Mutating a minibinder against a DUF6017 domain-containing protein

The target was a DUF6017 domain-containing protein from Eubacteriales.

Target sequence: MDRIELTDAYREIIKENIEYDCMVSRYGKERLDETMELMLEVVLSKRPYIRIAGDDFPREVVKGRFLKINSGHLEYVFDCIDKNTTKVGNIKAYLMAALYNAPATMDSYYRAEVNHDLYGC

Starting binder sequence: NEEEEEEVIEEISELLSALLSSMGVSEKRAKLIKKAIIFLFKEYKESKDGKSSIEELISEVYNVLSSVSGNEEDAKKIKQFLMKLLEILANN

Predicted complex (target, then binder):
């Protein structure tokens, strides 16, 4: 019973972290809700390990990474997905891997762009 | 008993409010974080699990608090809170 209340609390935390109200107007309710529910599934998982891109990671590591996902991370992930023209056989697994890696990938990408002088977009 | 549990919950809530305020967390976000952590604590108290349940609670509380941490000073404050939480759990 308390798991339903905990689920609602985590859902609201994720909504605040990703700036749901702003993001829903940009990407649509269906797409954003689907992504958020996947994130929620990860955060609430009771499995000791969670599979990401074919490798198993301790639940708490994955959970901590997913709780740090913000609107910028989502924008990056959606952009990557939209530019990918290859059919993905398991879109859920692809999305999980992209979300898991977004903070590290964006940090490296951002540093490269700062070094290159990005005032043009 | 229920009266002791409610007193512990109130103490945790007060400590959380002070922590989150010191970290500059908005009132809206602070309410959500406190709600989640209080539910995690209640879930722990209702569990029949042993020491591993305590370690799991601390990890989950850390993950929630670290999600709003932006610097090393916030991280030190979170660590201090977790140590205090462990003291409260040991006495109850």
């Amino acid at each position: 019973m308390d798991r339903i209340e905990l689920t609602d609390a985590y859902r609201e935390i994720i909504k605040e972290n990703i700036e749901y109200d702003c993001m829903v107007s940009r990407y649509g309710k269906e797409r954003l809700d689907e992504t958020m529910e996947l994130m929620l599934e990860v955060v609430l998982s009771k499995r000791p390990y969670i599979r990401i891109a074919g490798d198993d990671f301790p639940r708490e590591v994955v959970k901590g990474r997913f709780l740090k996902i913000n609107s910028g991370h989502l924008e990056y992930v959606f952009d990557c997905i939209d530019k990918n023209t290859t059919k993905v056989g398991n879109i859920k697994a692809y999305l999980m891997a992209a979300l898991y890696n977004a903070p590290a990938t964006m940090d490296s990408y951002y540093r490269a762009e700062v070094n290159h002088d990005l005032y043009g977009c | 008993n229920e009266e002791e549990e409610e007193e512990v919950i109130e103490e945790i809530s007060e400590l959380l409010s002070a922590l989150l305020s010191s970290m500059g967390v908005s009132e809206k976000r602070a309410k959500l974080i406190k709600k989640a952590i209080i539910f995690l604590f209640k879930e722990y108290k209702e569990s029949k699990d042993g020491k591993s349940s305590i370690e799991e609670l601390i990890s989950e509380v850390y993950n929630v608090l670290s999600s709003v941490s932006g610097n090393e000073e916030d991280a030190k404050k979170i660590k201090q809170f977790l140590m205090k939480l462990l003291e409260i759990l040991a006495n109850n």

Every structure and binding outcome described here was predicted by computation, and none was measured.

The first mutant changed the binder's Ala36 to Gly. This alanine, in helix 2, only grazed the target's Leu6, Ala9 and Ile13. The mutation was likely a large setback, and the starting design remained the incumbent. The mutant could not be placed on the target with confidence. Glycine removes a methyl group and makes the backbone more flexible, so it may have loosened the helix as well as leaving a gap.

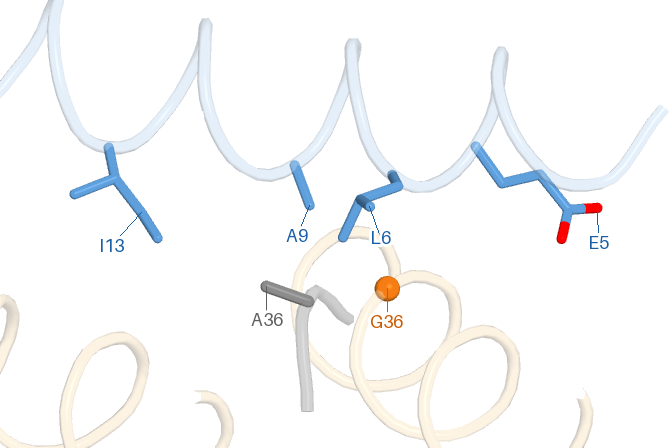
Binder Ala36 to Gly near target Leu6, Ala9 and Ile13, with the old side chain in gray, the new one in orange and target residues in blue. Each close-up shows one of several predicted models, with close polar atoms joined by dashes; the discussion ignores those that don't recur across predictions.

The next mutant combined Glu60 to Asp with Lys77 to Met. The binder's Glu60, in helix 3, formed salt bridges with the target's Arg59 and Lys63 but also lay near the target's own Glu60. Lys77, in helix 4, had no lasting target contact. Relative to the incumbent, the pair greatly strengthened the predicted association, and both mutations were carried forward. Asp60 kept the salt bridges without the close like charge, while Met77 made no steady contact. The binder's Lys35 and Glu56 lost their contacts with target Ala9 and Arg59, respectively. Reduced repulsion was a plausible explanation, although this mutant alone could not separate the mutations.

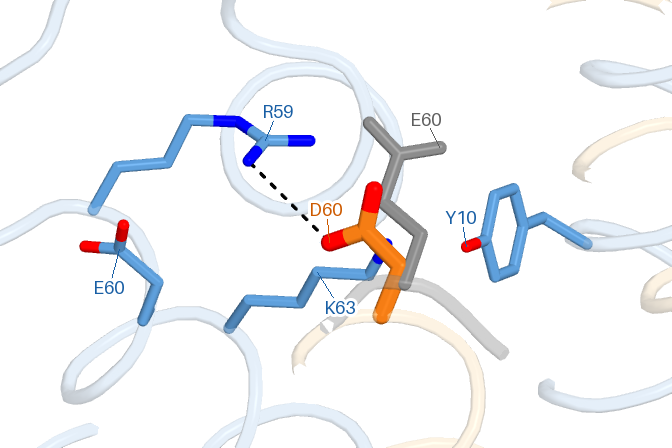
Binder Glu60 to Asp, with target Arg59, Glu60 and Lys63.

Glu43 to Phe replaced a helix 2 residue that lay against the target's Arg3 and formed a salt bridge with it. What this did to predicted binding was weaken it sharply. No reliable pose emerged. Phenylalanine cannot supply a negative charge to pair with arginine, and its bulky ring may also have been hard to accommodate.

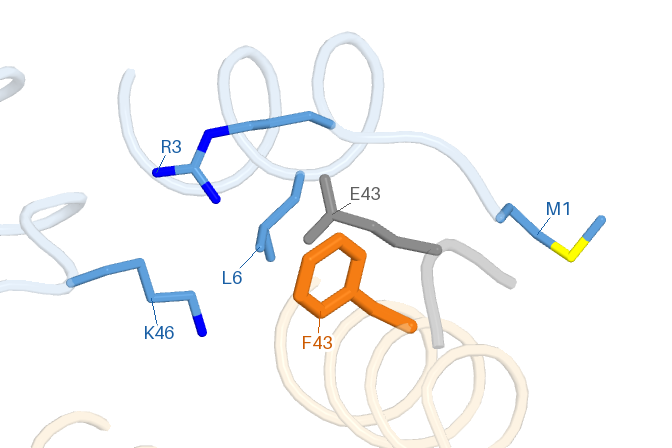
Binder Glu43 to Phe, with target Met1, Arg3, Leu6 and Lys46.

Glu43 to Leu put a smaller hydrophobic side chain in place of the same partner of target Arg3. It was likely a setback. Leu43 rested against the target's Asp2 and Leu6, but the salt bridge was gone. Together, the two substitutions suggested that hydrophobic contact here was a poor trade for the charge pair.

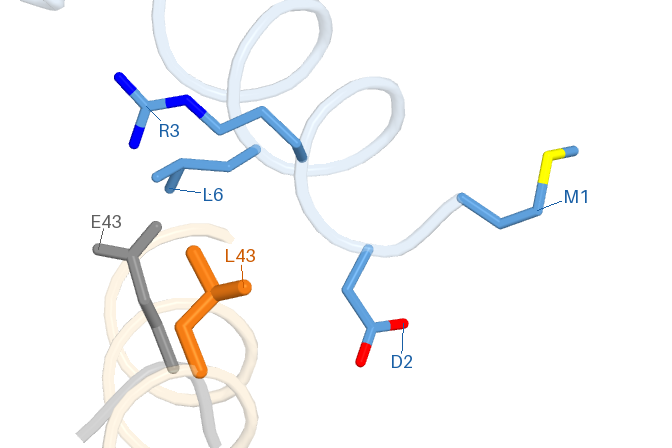
Binder Glu43 to Leu, with target Asp2, Arg3 and Leu6.

Another mutant paired Arg29 to Ser with Asp60 to Glu. Arg29, in helix 2, lay along the target's Glu16 and hydrogen-bonded to its Asn17, while Asp60 bridged to target Arg59 and Lys63. Compared with the incumbent, the modelled association was far weaker. The binder had no dependable placement. Serine probably lacked arginine's reach and glutamate may have restored the earlier repulsion, but the blame could not be divided.

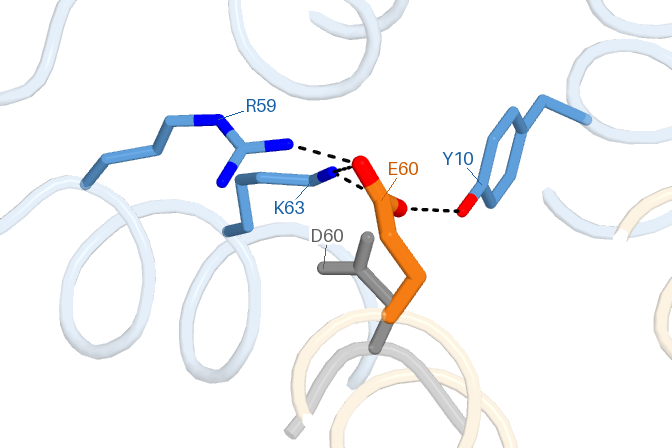
Binder Asp60 to Glu, with target Tyr10, Arg59 and Lys63.

Leu32 to Ile came together with Ser67 to Asp. Leu32, in helix 2, packed against the target's Glu12 and Glu16, and Ser67, in helix 3, touched the target's Leu67. Their predicted effect on binding was to weaken it greatly. Ile32 contacted Ala9 and Glu12 but no longer Glu16, and the binder's Arg29 also lost its packing on Glu16. Asp67 still touched target Leu67 and gained a hydrogen bond to Tyr10 and a salt bridge to Lys63, but came close to the target's Glu60. Either the altered packing or this repulsion could have been responsible. New polar contacts did not guarantee a better design.

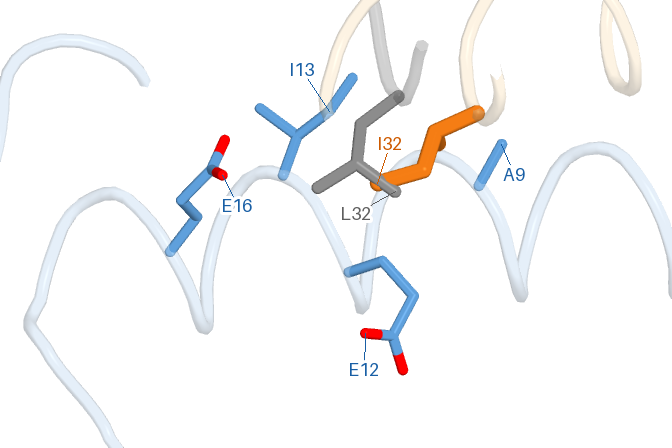
Binder Leu32 to Ile, with target Ala9, Glu12, Ile13 and Glu16.

Val8 to Ser changed a helix 1 residue that had no steady contact with the target. It was likely an improvement, and this mutant became the incumbent. Ser8 made no steady contact either, although the binder's Phe39 now touched target Met1 and its Glu46 hydrogen-bonded to the Met1 backbone. A small shift in the binder was possible, but the contacts did not explain how position 8 acted.

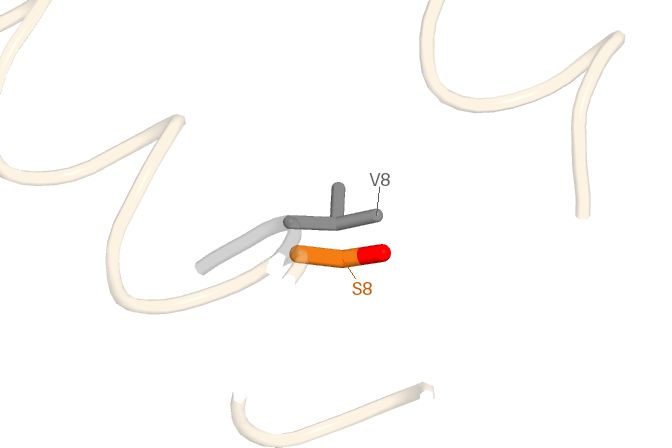
Binder Val8 to Ser, with no target residue near enough to be drawn.

Arg29 to Phe put an aromatic ring where arginine had met the target's Glu16 and Asn17. Relative to the incumbent, it severely weakened the predicted association. The mutant found no convincing pose. The ring could offer neither arginine's hydrogen bond to Asn17 nor a positive charge near Glu16, so bulk alone was apparently not enough.

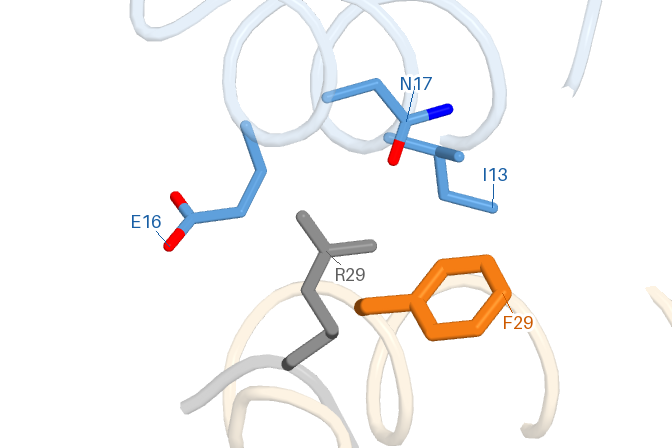
Binder Arg29 to Phe, laid onto the earlier design's pose, with target Ile13, Glu16 and Asn17.

Arg29 to Asn placed a short polar side chain at that same contact with target Glu16 and Asn17. What it did to computed binding was weaken it drastically. Again the placement was uncertain. Asparagine can donate hydrogen bonds, so the position probably needed arginine's length or charge as well, both of which serine had also lacked.

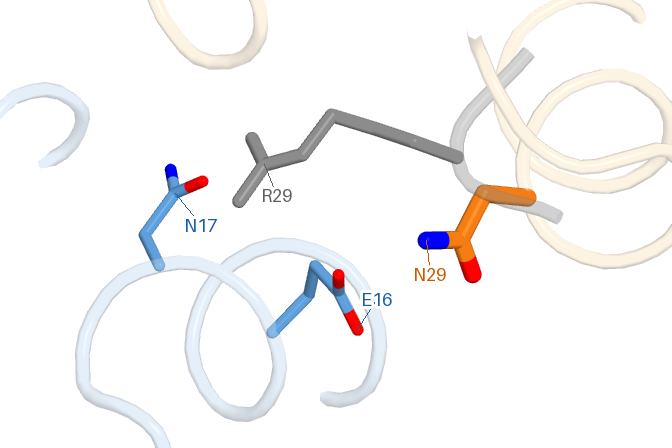
Binder Arg29 to Asn, with target Glu16 and Asn17.

Lys35 to Leu altered a helix 2 residue that only brushed the target's Ala9. The mutation was likely a setback. Leu35 held no persistent contact, although the binder's Leu32 gained one with target Ile13. The contacts gave no clear reason for the loss. One possibility was that lysine's charge helped at a distance, since this target helix carried acidic residues such as Glu5 and Glu12.

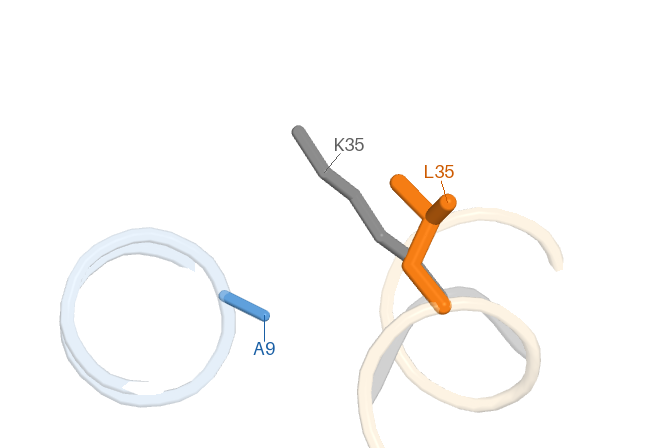
Binder Lys35 to Leu, with target Ala9.

Lys28 to Gln changed a helix 2 residue that both packed against the target's Glu16 and formed a salt bridge with it. Relative to the incumbent, this weakened the modelled association. Gln28 hydrogen-bonded to Glu16, and the binder's Lys35 regained its packing on target Ala9. A neutral hydrogen bond seemed an incomplete substitute for lysine's charge and long contact surface.

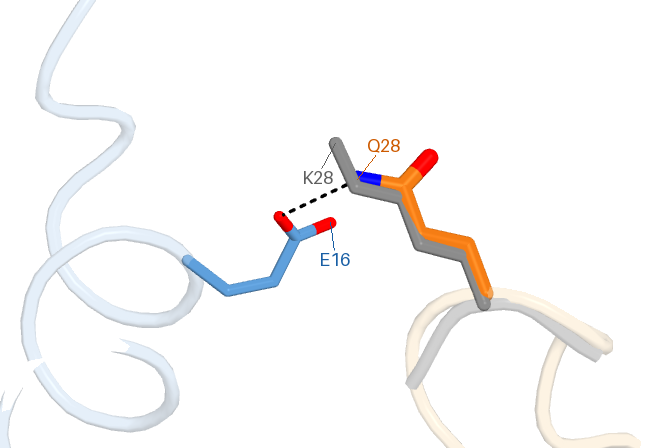
Binder Lys28 to Gln, with target Glu16.

Asp60 to Glu was then made alone, lengthening the side chain that bridged to the target's Arg59 and Lys63. Its predicted effect was to weaken binding greatly. The binder's Glu60 kept the bridge to Lys63, lost the one to Arg59 and again approached the target's Glu60. Binder Lys35 packed on target Ala9 and binder Glu56 paired with target Arg59, apparently without compensating. This mutant isolated position 60 and supported aspartate as a main source of the earlier gain. The shorter side chain probably reached the positive charges while staying clear of the negative one.

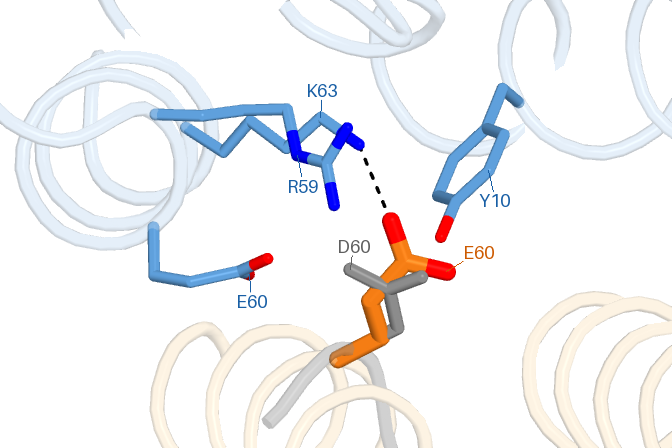
Binder Asp60 to Glu, with target Arg59, Glu60 and Lys63.

Phe39 to Leu shrank a helix 2 residue that lay against the target's Met1, Glu5, Leu6 and Ala9. It was likely an improvement, and the mutation joined the incumbent. Leu39 retained only Glu5 and Leu6, while the binder's Leu32 gained contact with target Ile13. The smaller side chain may have let the helices settle together more comfortably, with fit mattering more than the extent of its own contacts.

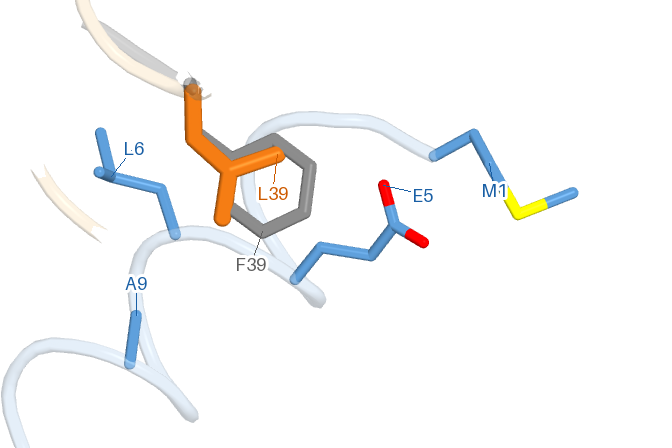
Binder Phe39 to Leu, with target Met1, Glu5, Leu6 and Ala9.

The following mutant combined Ala36 to Val with Glu46 to Gln, both in helix 2. Ala36 lightly touched the target's Leu6, Ala9 and Ile13, and Glu46 sat near the like-charged target Asp2. Relative to the incumbent, the pair did not appreciably alter the predicted association and was not kept. Val36 packed against target Ala9, Tyr10 and Ile13, Gln46 merely grazed Met1, and the binder's Lys35 packed on Ala9. Added packing and relieved repulsion both looked helpful, so their effects were either small or offset by other costs.

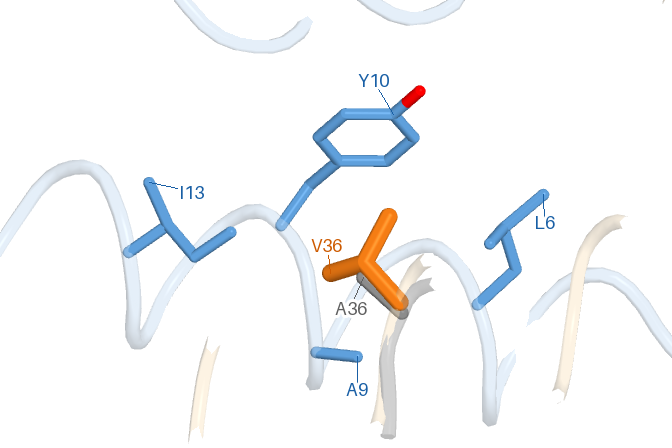
Binder Ala36 to Val, with target Leu6, Ala9, Tyr10 and Ile13.

Asn63 to Lys replaced a helix 3 residue that hydrogen-bonded to the backbone of the target's Glu60 and packed against its Gly64. What this did to predicted binding was weaken it. The new lysine lay against both residues, but lost the hydrogen bond and formed no salt bridge. Asparagine's short amide probably suited this exposed backbone better than a long, charged side chain.

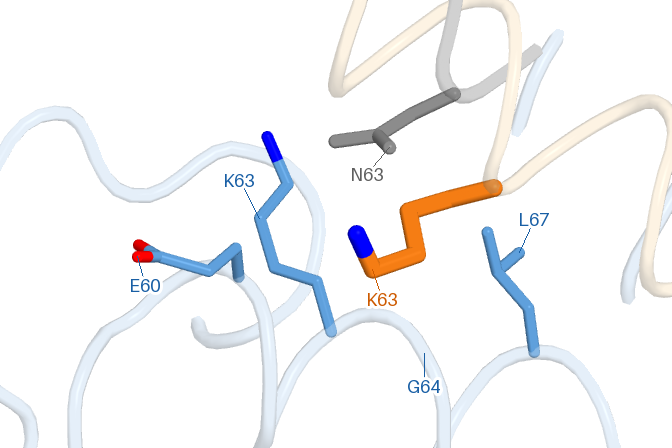
Binder Asn63 to Lys, with target Glu60, Lys63, Gly64 and Leu67.

Ala36 to Val was also made alone, enlarging the residue that skimmed the target's Leu6, Ala9 and Ile13. It was likely a wash, and the incumbent stayed. Val36 again packed against Ala9, Tyr10 and Ile13. The site apparently had room for valine, whose extra contact may have been offset by its poorer suitability for a helix. The similar result with and without Gln46 suggested that the charge at binder position 46 mattered little.

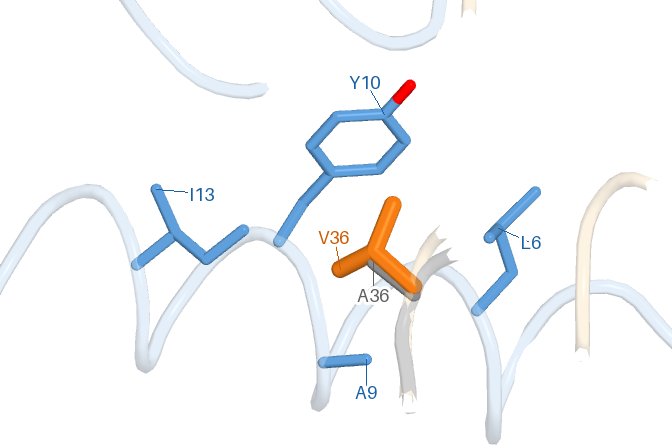
Binder Ala36 to Val, with target Leu6, Ala9, Tyr10 and Ile13.

The best design overall carried Val8 to Ser, Phe39 to Leu, Glu60 to Asp and Lys77 to Met. It was predicted to bind far better than the starting design, and its interface was modelled with confidence.

Final binder sequence: NEEEEEESIEEISELLSALLSSMGVSEKRAKLIKKAIILLFKEYKESKDGKSSIEELISDVYNVLSSVSGNEEDAKMIKQFLMKLLEILANN

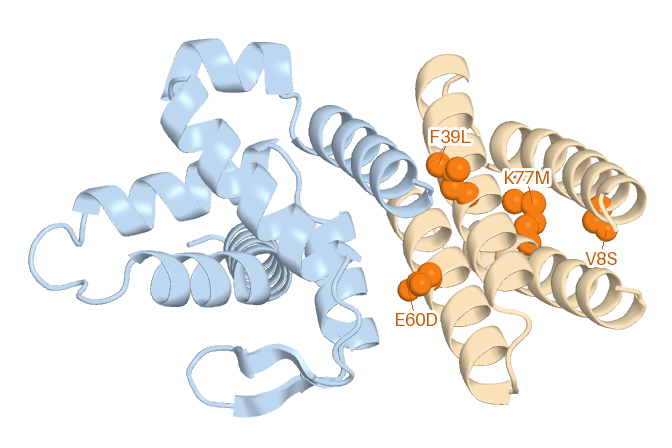
The whole final complex, with the target in pale blue, the binder in pale orange and the side chains that differ from the start as orange spheres.

For this target, the predictions favored a compact hydrophobic center flanked by well-placed charges, carried on binder helices 2 and 3. In helix 2, they favored Lys28 and Arg29 facing target Glu16 and Asn17, and Glu43 paired with target Arg3. Between these, Leu32 lay against target Glu12, Ile13 and Glu16, position 36 accepted alanine or valine, and leucine was preferred to phenylalanine at position 39, which joined Leu40 against target Leu6.

In helix 3, they favored the short Asp60 for target Arg59 and Lys63, and Asn63 for the backbone of target Glu60. Binder Glu56, Val64 and Ser67 contacted target Lys46, Tyr10 and Leu67, respectively, though none was varied alone. Ser8 and Lys35 were preferred for reasons the contacts left unclear, and Met77 had no demonstrated role.

The predictions argued against glycine at binder position 36, glutamate at 60, lysine at 63, neutral replacements at 28, 29 and 43, and the combination of Ile32 with Asp67. Matching each side chain's charge and reach to its partner counted for more than simply adding contacts.